Designing a minibinder against an Hpt domain

The target is an Hpt domain-containing protein from a Chloroflexota bacterium. The binding site is mostly helical, with hydrophobic, polar and charged side chains, many of them acidic.

Target sequence: MTDPIDAAVFAALVEMTGGEIDFVDELVDTYLEDGRNQLDAMRAAVAAEDDRSLGRAAHSLKSGSLNVGAMGLGELCRALEEAARSGSVPDASERVAAIDAGFDGARRELLAEREHRAPR

The starting binder, a helical chain of 67 residues: MRYSRELYEKFAEITEKLAKEQGLEGTPKEKLEQLEERGSDSPEADFLYFLLKSLLRVEDALEEMEQ

The two are predicted to dock like this:
Amino acid sequence: MTDPIDAAVFAALVEMTGGEIDFVDELVDTYLEDGRNQLDAMRAAVAAEDDRSLGRAAHSLKSGSLNVGAMGLGELCRALEEAARSGSVPDASERVAAIDAGFDGARRELLAEREHRAPR
Amino acid sequence: MRYSRELYEKFAEITEKLAKEQGLEGTPKEKLEQLEERGSDSPEADFLYFLLKSLLRVEDALEEMEQ
Repeated sequence: MTDPIDAAVFAALVEMTGGEIDFVDELVDTYLEDGRNQLDAMRAAVAAEDDRSLGRAAHSLKSGSLNVGAMGLGELCRALEEAARSGSVPDASERVAAIDAGFDGARRELLAEREHRAPR
Repeated sequence: MRYSRELYEKFAEITEKLAKEQGLEGTPKEKLEQLEERGSDSPEADFLYFLLKSLLRVEDALEEMEQ
């Protein structure tokens, strides 16, 4: 079983920000807000049978996921993006549901990490 | 809210440095469009894309607060 967030990748993100905690928190909040929007876009694209929009939404969530260390979620997004480019997305609704579940797992772990750092 | 001019400046500084390394110019929105056109899959390009989205988000928040 793979953790929702790869600790080494997340640590690398922190190092890239110069260890600035407010910067890290903003990047995480940007990811979480953007990810919710991309999931909404994916659902709309599936309903409209719009593979191009589906691929764009998958690409965007993949990018954010890889940066915060959500590697399993990133792989699901990569596979969806590739399927959308090929013009054949079997089980599109199920794929988006799996991505939604993975995003919720990543969200919970990112917020839990923030709580462990919270000042006392 | 933790949005501040100081946070914006930190984002802008790192973003500009990485954008130069990728050969990108223009406003943050223009840089984002250039990355999307390239279809880059490098870790550096993915991080810059993410930074540009964050920078635009912080910028919008600051404009709202300053109104």

Every structure and outcome here is computed, and none has been checked by experiment. Mutations are always in the binder, and each mutant is built on and compared with the working design, the best one so far.

What does Y3→W/L51→H/R57→L do to the starting design?

Prediction: The mutant ranks worse and cannot be placed reliably on the target. Before, Y3 lay against target E26, L51 against target F23, and R57 formed salt bridges with target E26 and E33. Leucine cannot pair with those acids, and histidine brings polarity to a hydrophobic contact. Either could contribute, as could the bulkier tryptophan.

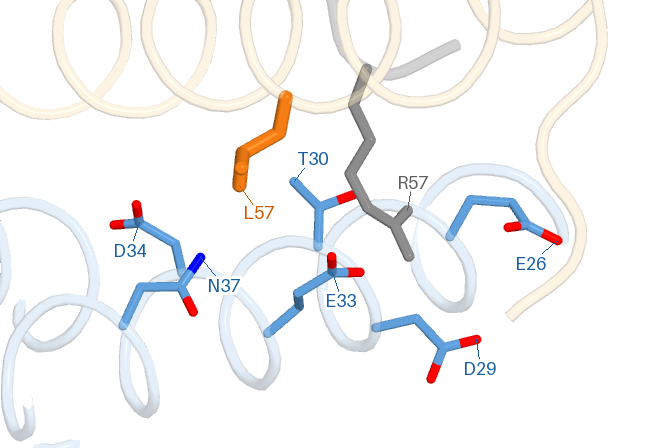
R57→L beside target E26, D29, T30 and E33, with the old side chain gray, the new one orange and target residues blue. Only one of the repeated predictions is pictured each time, with dashes for its possible hydrogen bonds; the text counts only contacts that most of the models share.

How does K53→A/R57→H/V58→R fare?

Prediction: The modelled interface deteriorates, leaving no trustworthy pose. K53 paired with target D34, and V58 rested on target E26. Alanine and the short, mostly neutral histidine remove positive charges facing an acidic helix, and a new arginine at 58 apparently does not compensate.

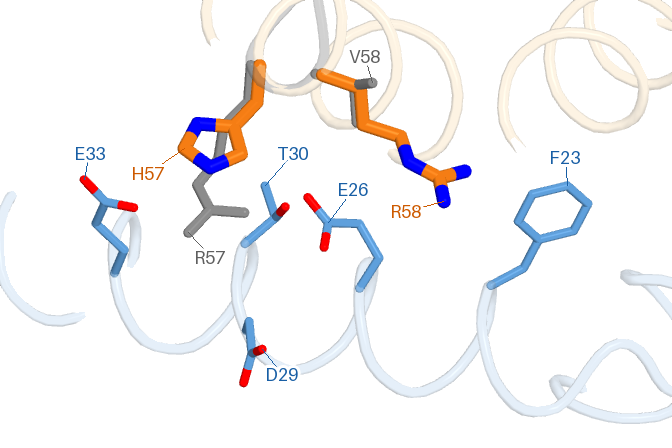
R57→H and V58→R with target F23, E26, D29, T30 and E33.

What happens with K10→M alone?

Prediction: Predicted affinity is essentially unchanged. K10 packed against target E20 and formed a salt bridge with it. Methionine gives up the bridge but touches both target E20 and F23, so added packing may offset the lost charge pair. The working design keeps its lysine.

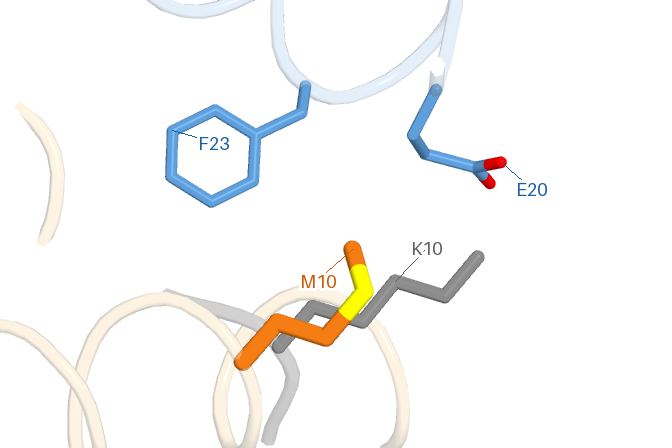
K10→M with target E20 and F23.

What is the effect of R2→H?

Prediction: The mutant ranks about the same and is not adopted. R2 formed salt bridges with target E26 and D29 but also sat near the like charge of target R114. Histidine makes no steady contact. Perhaps attraction and repulsion roughly cancelled, or these exposed bridges were worth little.

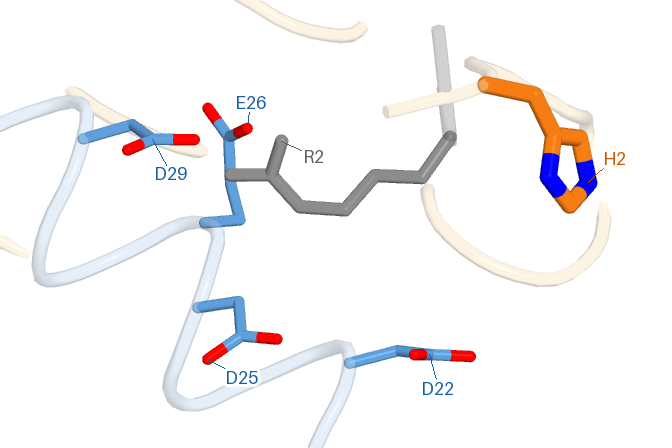
R2→H with target D22, D25, E26 and D29.

Where does F11→L/F50→V/L51→Y lead?

Prediction: Predicted affinity falls, and the binder's placement becomes uncertain. F11 covered target F23, E26 and L27, while F50 lay on target T30, Y31 and N67. Smaller side chains probably leave gaps there, and tyrosine may crowd the spot where L51 met target F23.

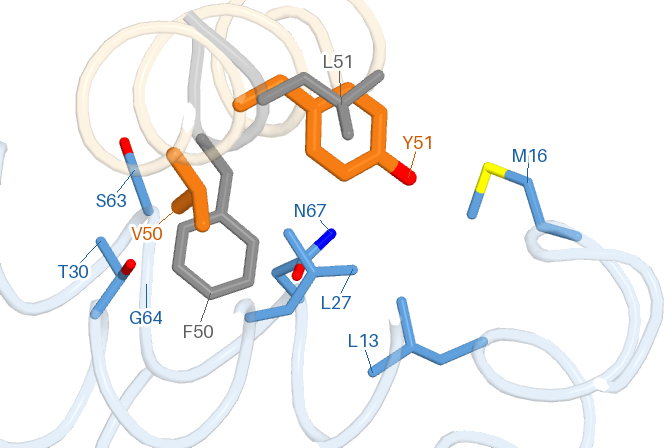
F50→V and L51→Y with target L13, M16, L27, T30, S63 and N67.

And F11→M/D46→E/F47→Y/R57→S?

Prediction: This combination is expected to reduce affinity, and no dependable pose emerges. It removes the F11 ring and the R57 salt bridges, and lengthens D46, which had a backbone hydrogen bond with target N67. It also adds a hydroxyl to F47, which packed on target L13, M16 and N67. The individual effects cannot be separated.

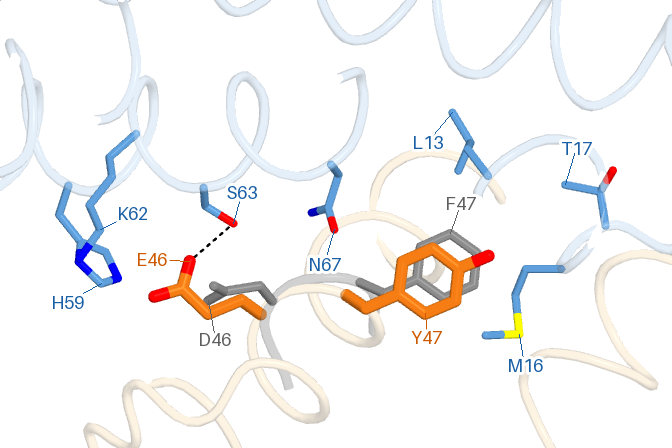
D46→E and F47→Y with target L13, M16, S63 and N67.

What follows from K31→S/S54→A/L55→H?

Prediction: The modelled interface improves, and this mutant becomes the working design. S54 packed on target T30 and hydrogen-bonded to it, whereas alanine keeps only the packing. Positions 31 and 55 make no steady target contact before or after. Alanine favors helices and may suit this close approach, but the contacts do not establish which mutation helps.

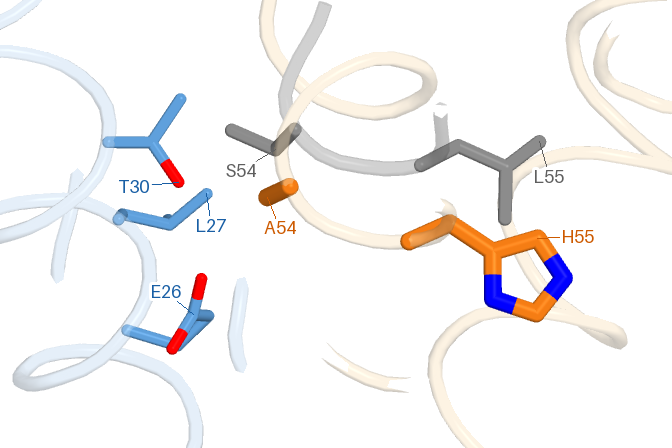
S54→A and L55→H with target E26, L27 and T30.

How does the working design respond to Y3→F/L7→K/F47→M/F50→E?

Prediction: It ranks far worse, with no credible arrangement of the complex. In the working design, Y3 hydrogen-bonds to target E26, L7 packs on target D22 and F23, and F47 on target L13 and M16. F50 lies among target L27, T30, Y31, N67 and V68. Burying glutamate in that largely nonpolar pocket is likely costly, though the lost hydroxyl at 3, new charge at 7 and missing ring at 47 may all matter.

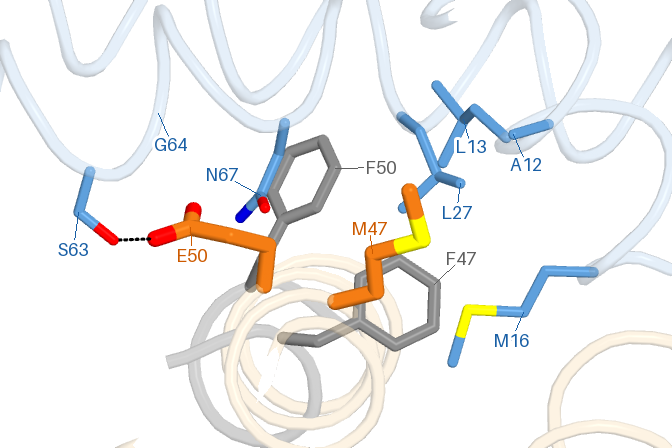
F50→E and F47→M with target L13, M16, L27, S63 and N67.

What does D46→S/F47→H bring?

Prediction: Predicted affinity falls sharply. D46 packed against target S63 and hydrogen-bonded to it, but serine only grazes target S63 and N67. H47 gains a hydrogen bond to target N67 while losing the packing on target L13 and M16. The new polar contact seems a poor exchange for what both positions give up.

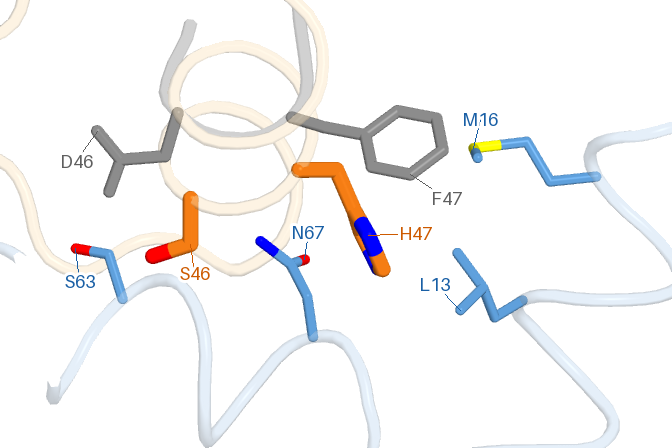
F47→H and D46→S with target L13, M16, S63 and N67.

What about L7→E/I14→M/L32→I?

Prediction: The mutations are predicted to destabilize the complex greatly. E7 no longer packs on target D22 and F23, and its negative charge sits near target E20 and D22, which probably repel it. M14 loses the contact I14 had with target F23, and position 32 stays off the interface. The pose shifts: binder Y3 trades its hydrogen bond to target E26 for packing on target F23, while binder K10 leaves target F23 and binder F11 leaves target E26.

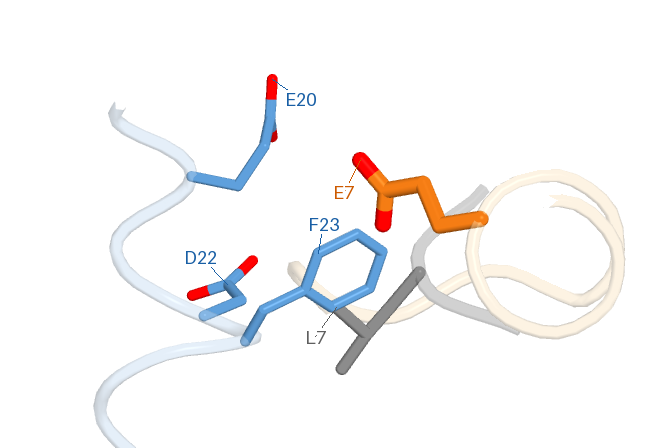
L7→E with target E20, D22 and F23.

How does S31→W/G39→N/E59→K/M65→L compare?

Prediction: It ranks worse. None of the original residues touched the target steadily. Of the replacements only N39 does, packing on target H59 and hydrogen-bonding to it, while binder R57 loses its packing on target E26. These contacts do not clearly explain the decline, which may arise within the binder itself.

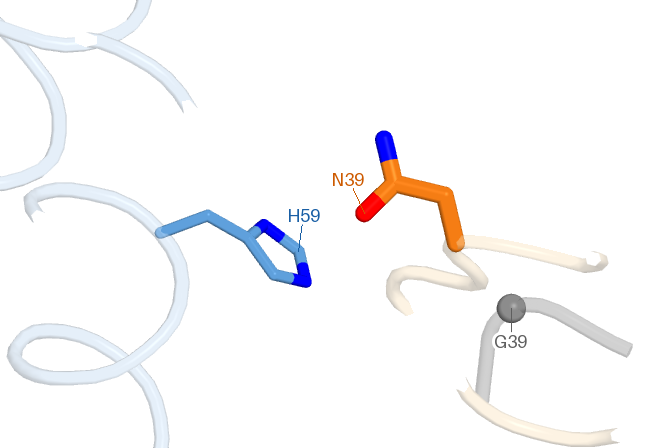
G39→N with target H59.

What comes of R2→E/L7→F/F47→L/R57→K?

Prediction: The modelled interface deteriorates severely, and the pose is unresolved. Glutamate reverses the charge that R2 presented to target E26 and D29. Lysine at 57 stays positive but lacks arginine's broad guanidinium group, which bridged target E26 and E33 and could also hydrogen-bond to target T30. Enlarging L7 and shrinking F47 may further disturb the fit against target F23 and M16.

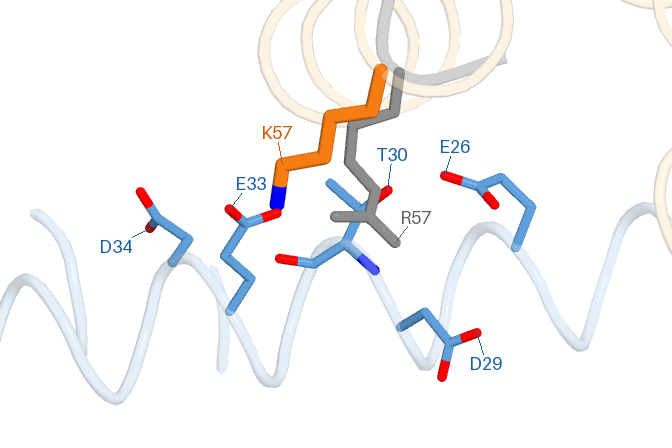
R57→K, laid onto the working design's pose, with target E26, D29, T30, E33 and D34.

What does K10→M/F50→W do?

Prediction: Predicted affinity rises, and both mutations are carried forward. M10 keeps the packing on target E20 and F23 without the salt bridge. W50 retains the contacts of F50, reaches target L13, which binder F47 now leaves, and hydrogen-bonds to the backbone of target L27. A larger ring with an NH donor appears to suit this pocket. K10→M was neutral earlier, which points toward tryptophan, although F50→W is not tested alone.

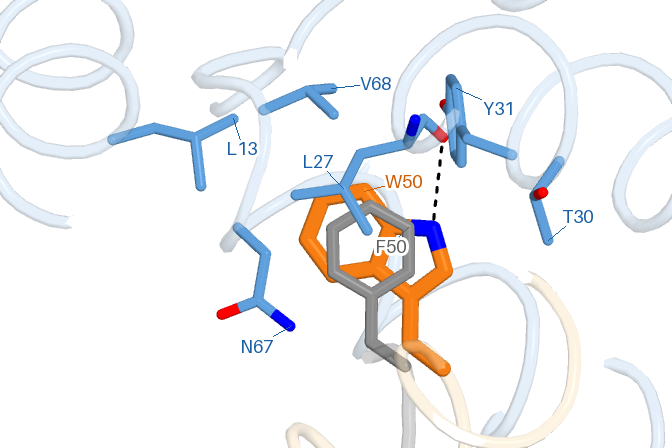
F50→W with target L13, L27, T30, Y31, N67 and V68.

What is the result of Y49→I?

Prediction: The mutant ranks better and becomes the working design. Neither side chain makes steady contact with the target, so the contacts offer no explanation. An indirect effect on the helix carrying binder W50 is possible.

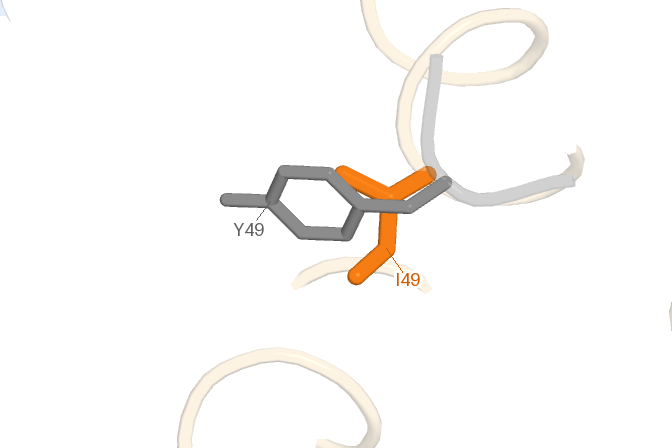
Y49→I, with no target residue near enough to be drawn.

How does R2→K/F11→V/S40→P/R57→Q perform?

Prediction: It is expected to reduce affinity substantially. K2 holds none of arginine's contacts. V11 still touches target F23 but no longer reaches target E26 or L27. Q57 keeps the hydrogen bond to target T30 while losing the salt bridges to target E26 and E33. Position 40 just brushes target H59 either way. Elsewhere, binder Y3 gains packing on target E26 and binder M10 slips off target F23. Since R2→H was tolerated, positions 11 and 57 are the likelier causes.

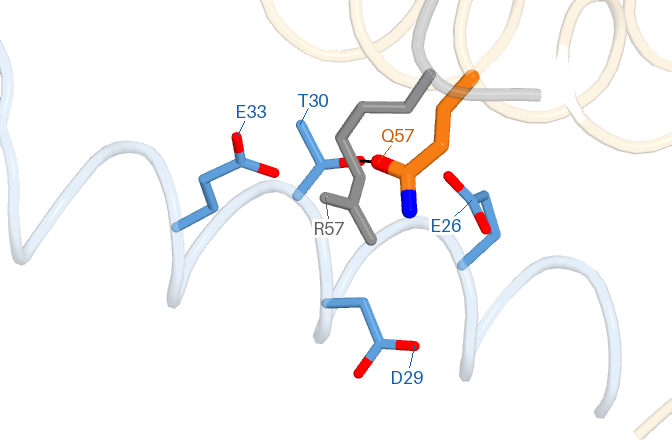
R57→Q with target E26, D29, T30 and E33.

What happens with M1→S/Y3→K/S4→T/E6→K?

Prediction: The set is predicted to stabilize the complex and is kept. K3 exchanges tyrosine's hydrogen bond to target E26 for packing and a salt bridge with target D22. K6 pairs with target E20, where E6 had no steady contact, and positions 1 and 4 stay off the interface. Positive charge plausibly suits this acidic edge, but other contacts change too. Binder R2 loses its bridge to target E26 and its packing on target D22 and D25. Binder D46 gains a backbone hydrogen bond with target N67, and binder D41 pairs with target K62 while approaching the like charge of target E81.

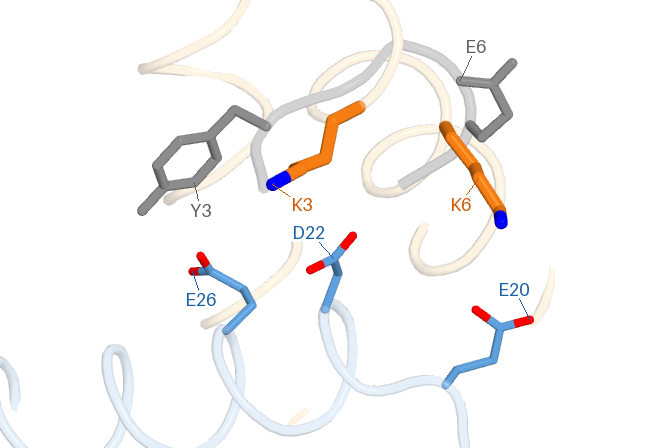
Y3→K and E6→K with target E20, D22 and E26.

This last mutant is the best design overall. It ranks far better than the start, and its predicted interface is confident.

Final sequence: SRKTRKLYEMFAEITEKLAKEQGLEGTPKESLEQLEERGSDSPEADFLIWLLKAHLRVEDALEEMEQ

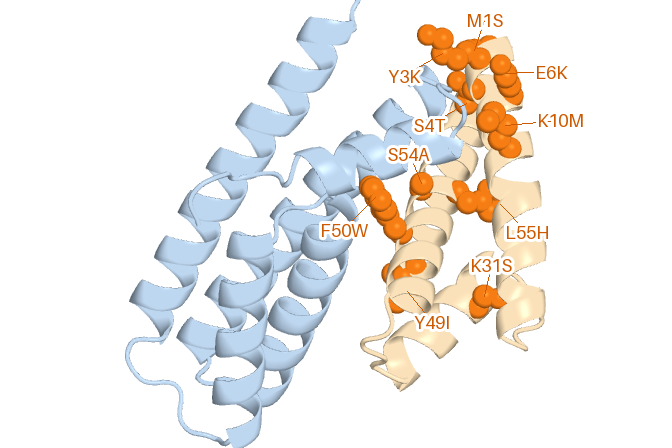
The final complex, with the target pale blue, the binder pale orange and side chains that differ from the start as orange spheres.

For this target, the predictions favor a hydrophobic center bordered by positive charge. Binder L7, M10, F11 and L51 gather around target F23, F47 covers target M16, and W50 fills the pocket by target L13, L27 and V68. Small A54 fits against target T30. Around them, binder K3, K6, K53 and R57 meet target D22, E20, D34 and the E26/E33 pair, respectively, while binder D46 hydrogen-bonds with target S63 and N67. Positions 2 and 10 tolerate some change.

The predictions disfavor acids near the target's acidic edge or in the pocket, smaller or more polar residues at binder positions 11, 47 and 50, and replacing binder R57. Those cautions come from combined mutations, so they describe patterns and do not establish the cost of any single change.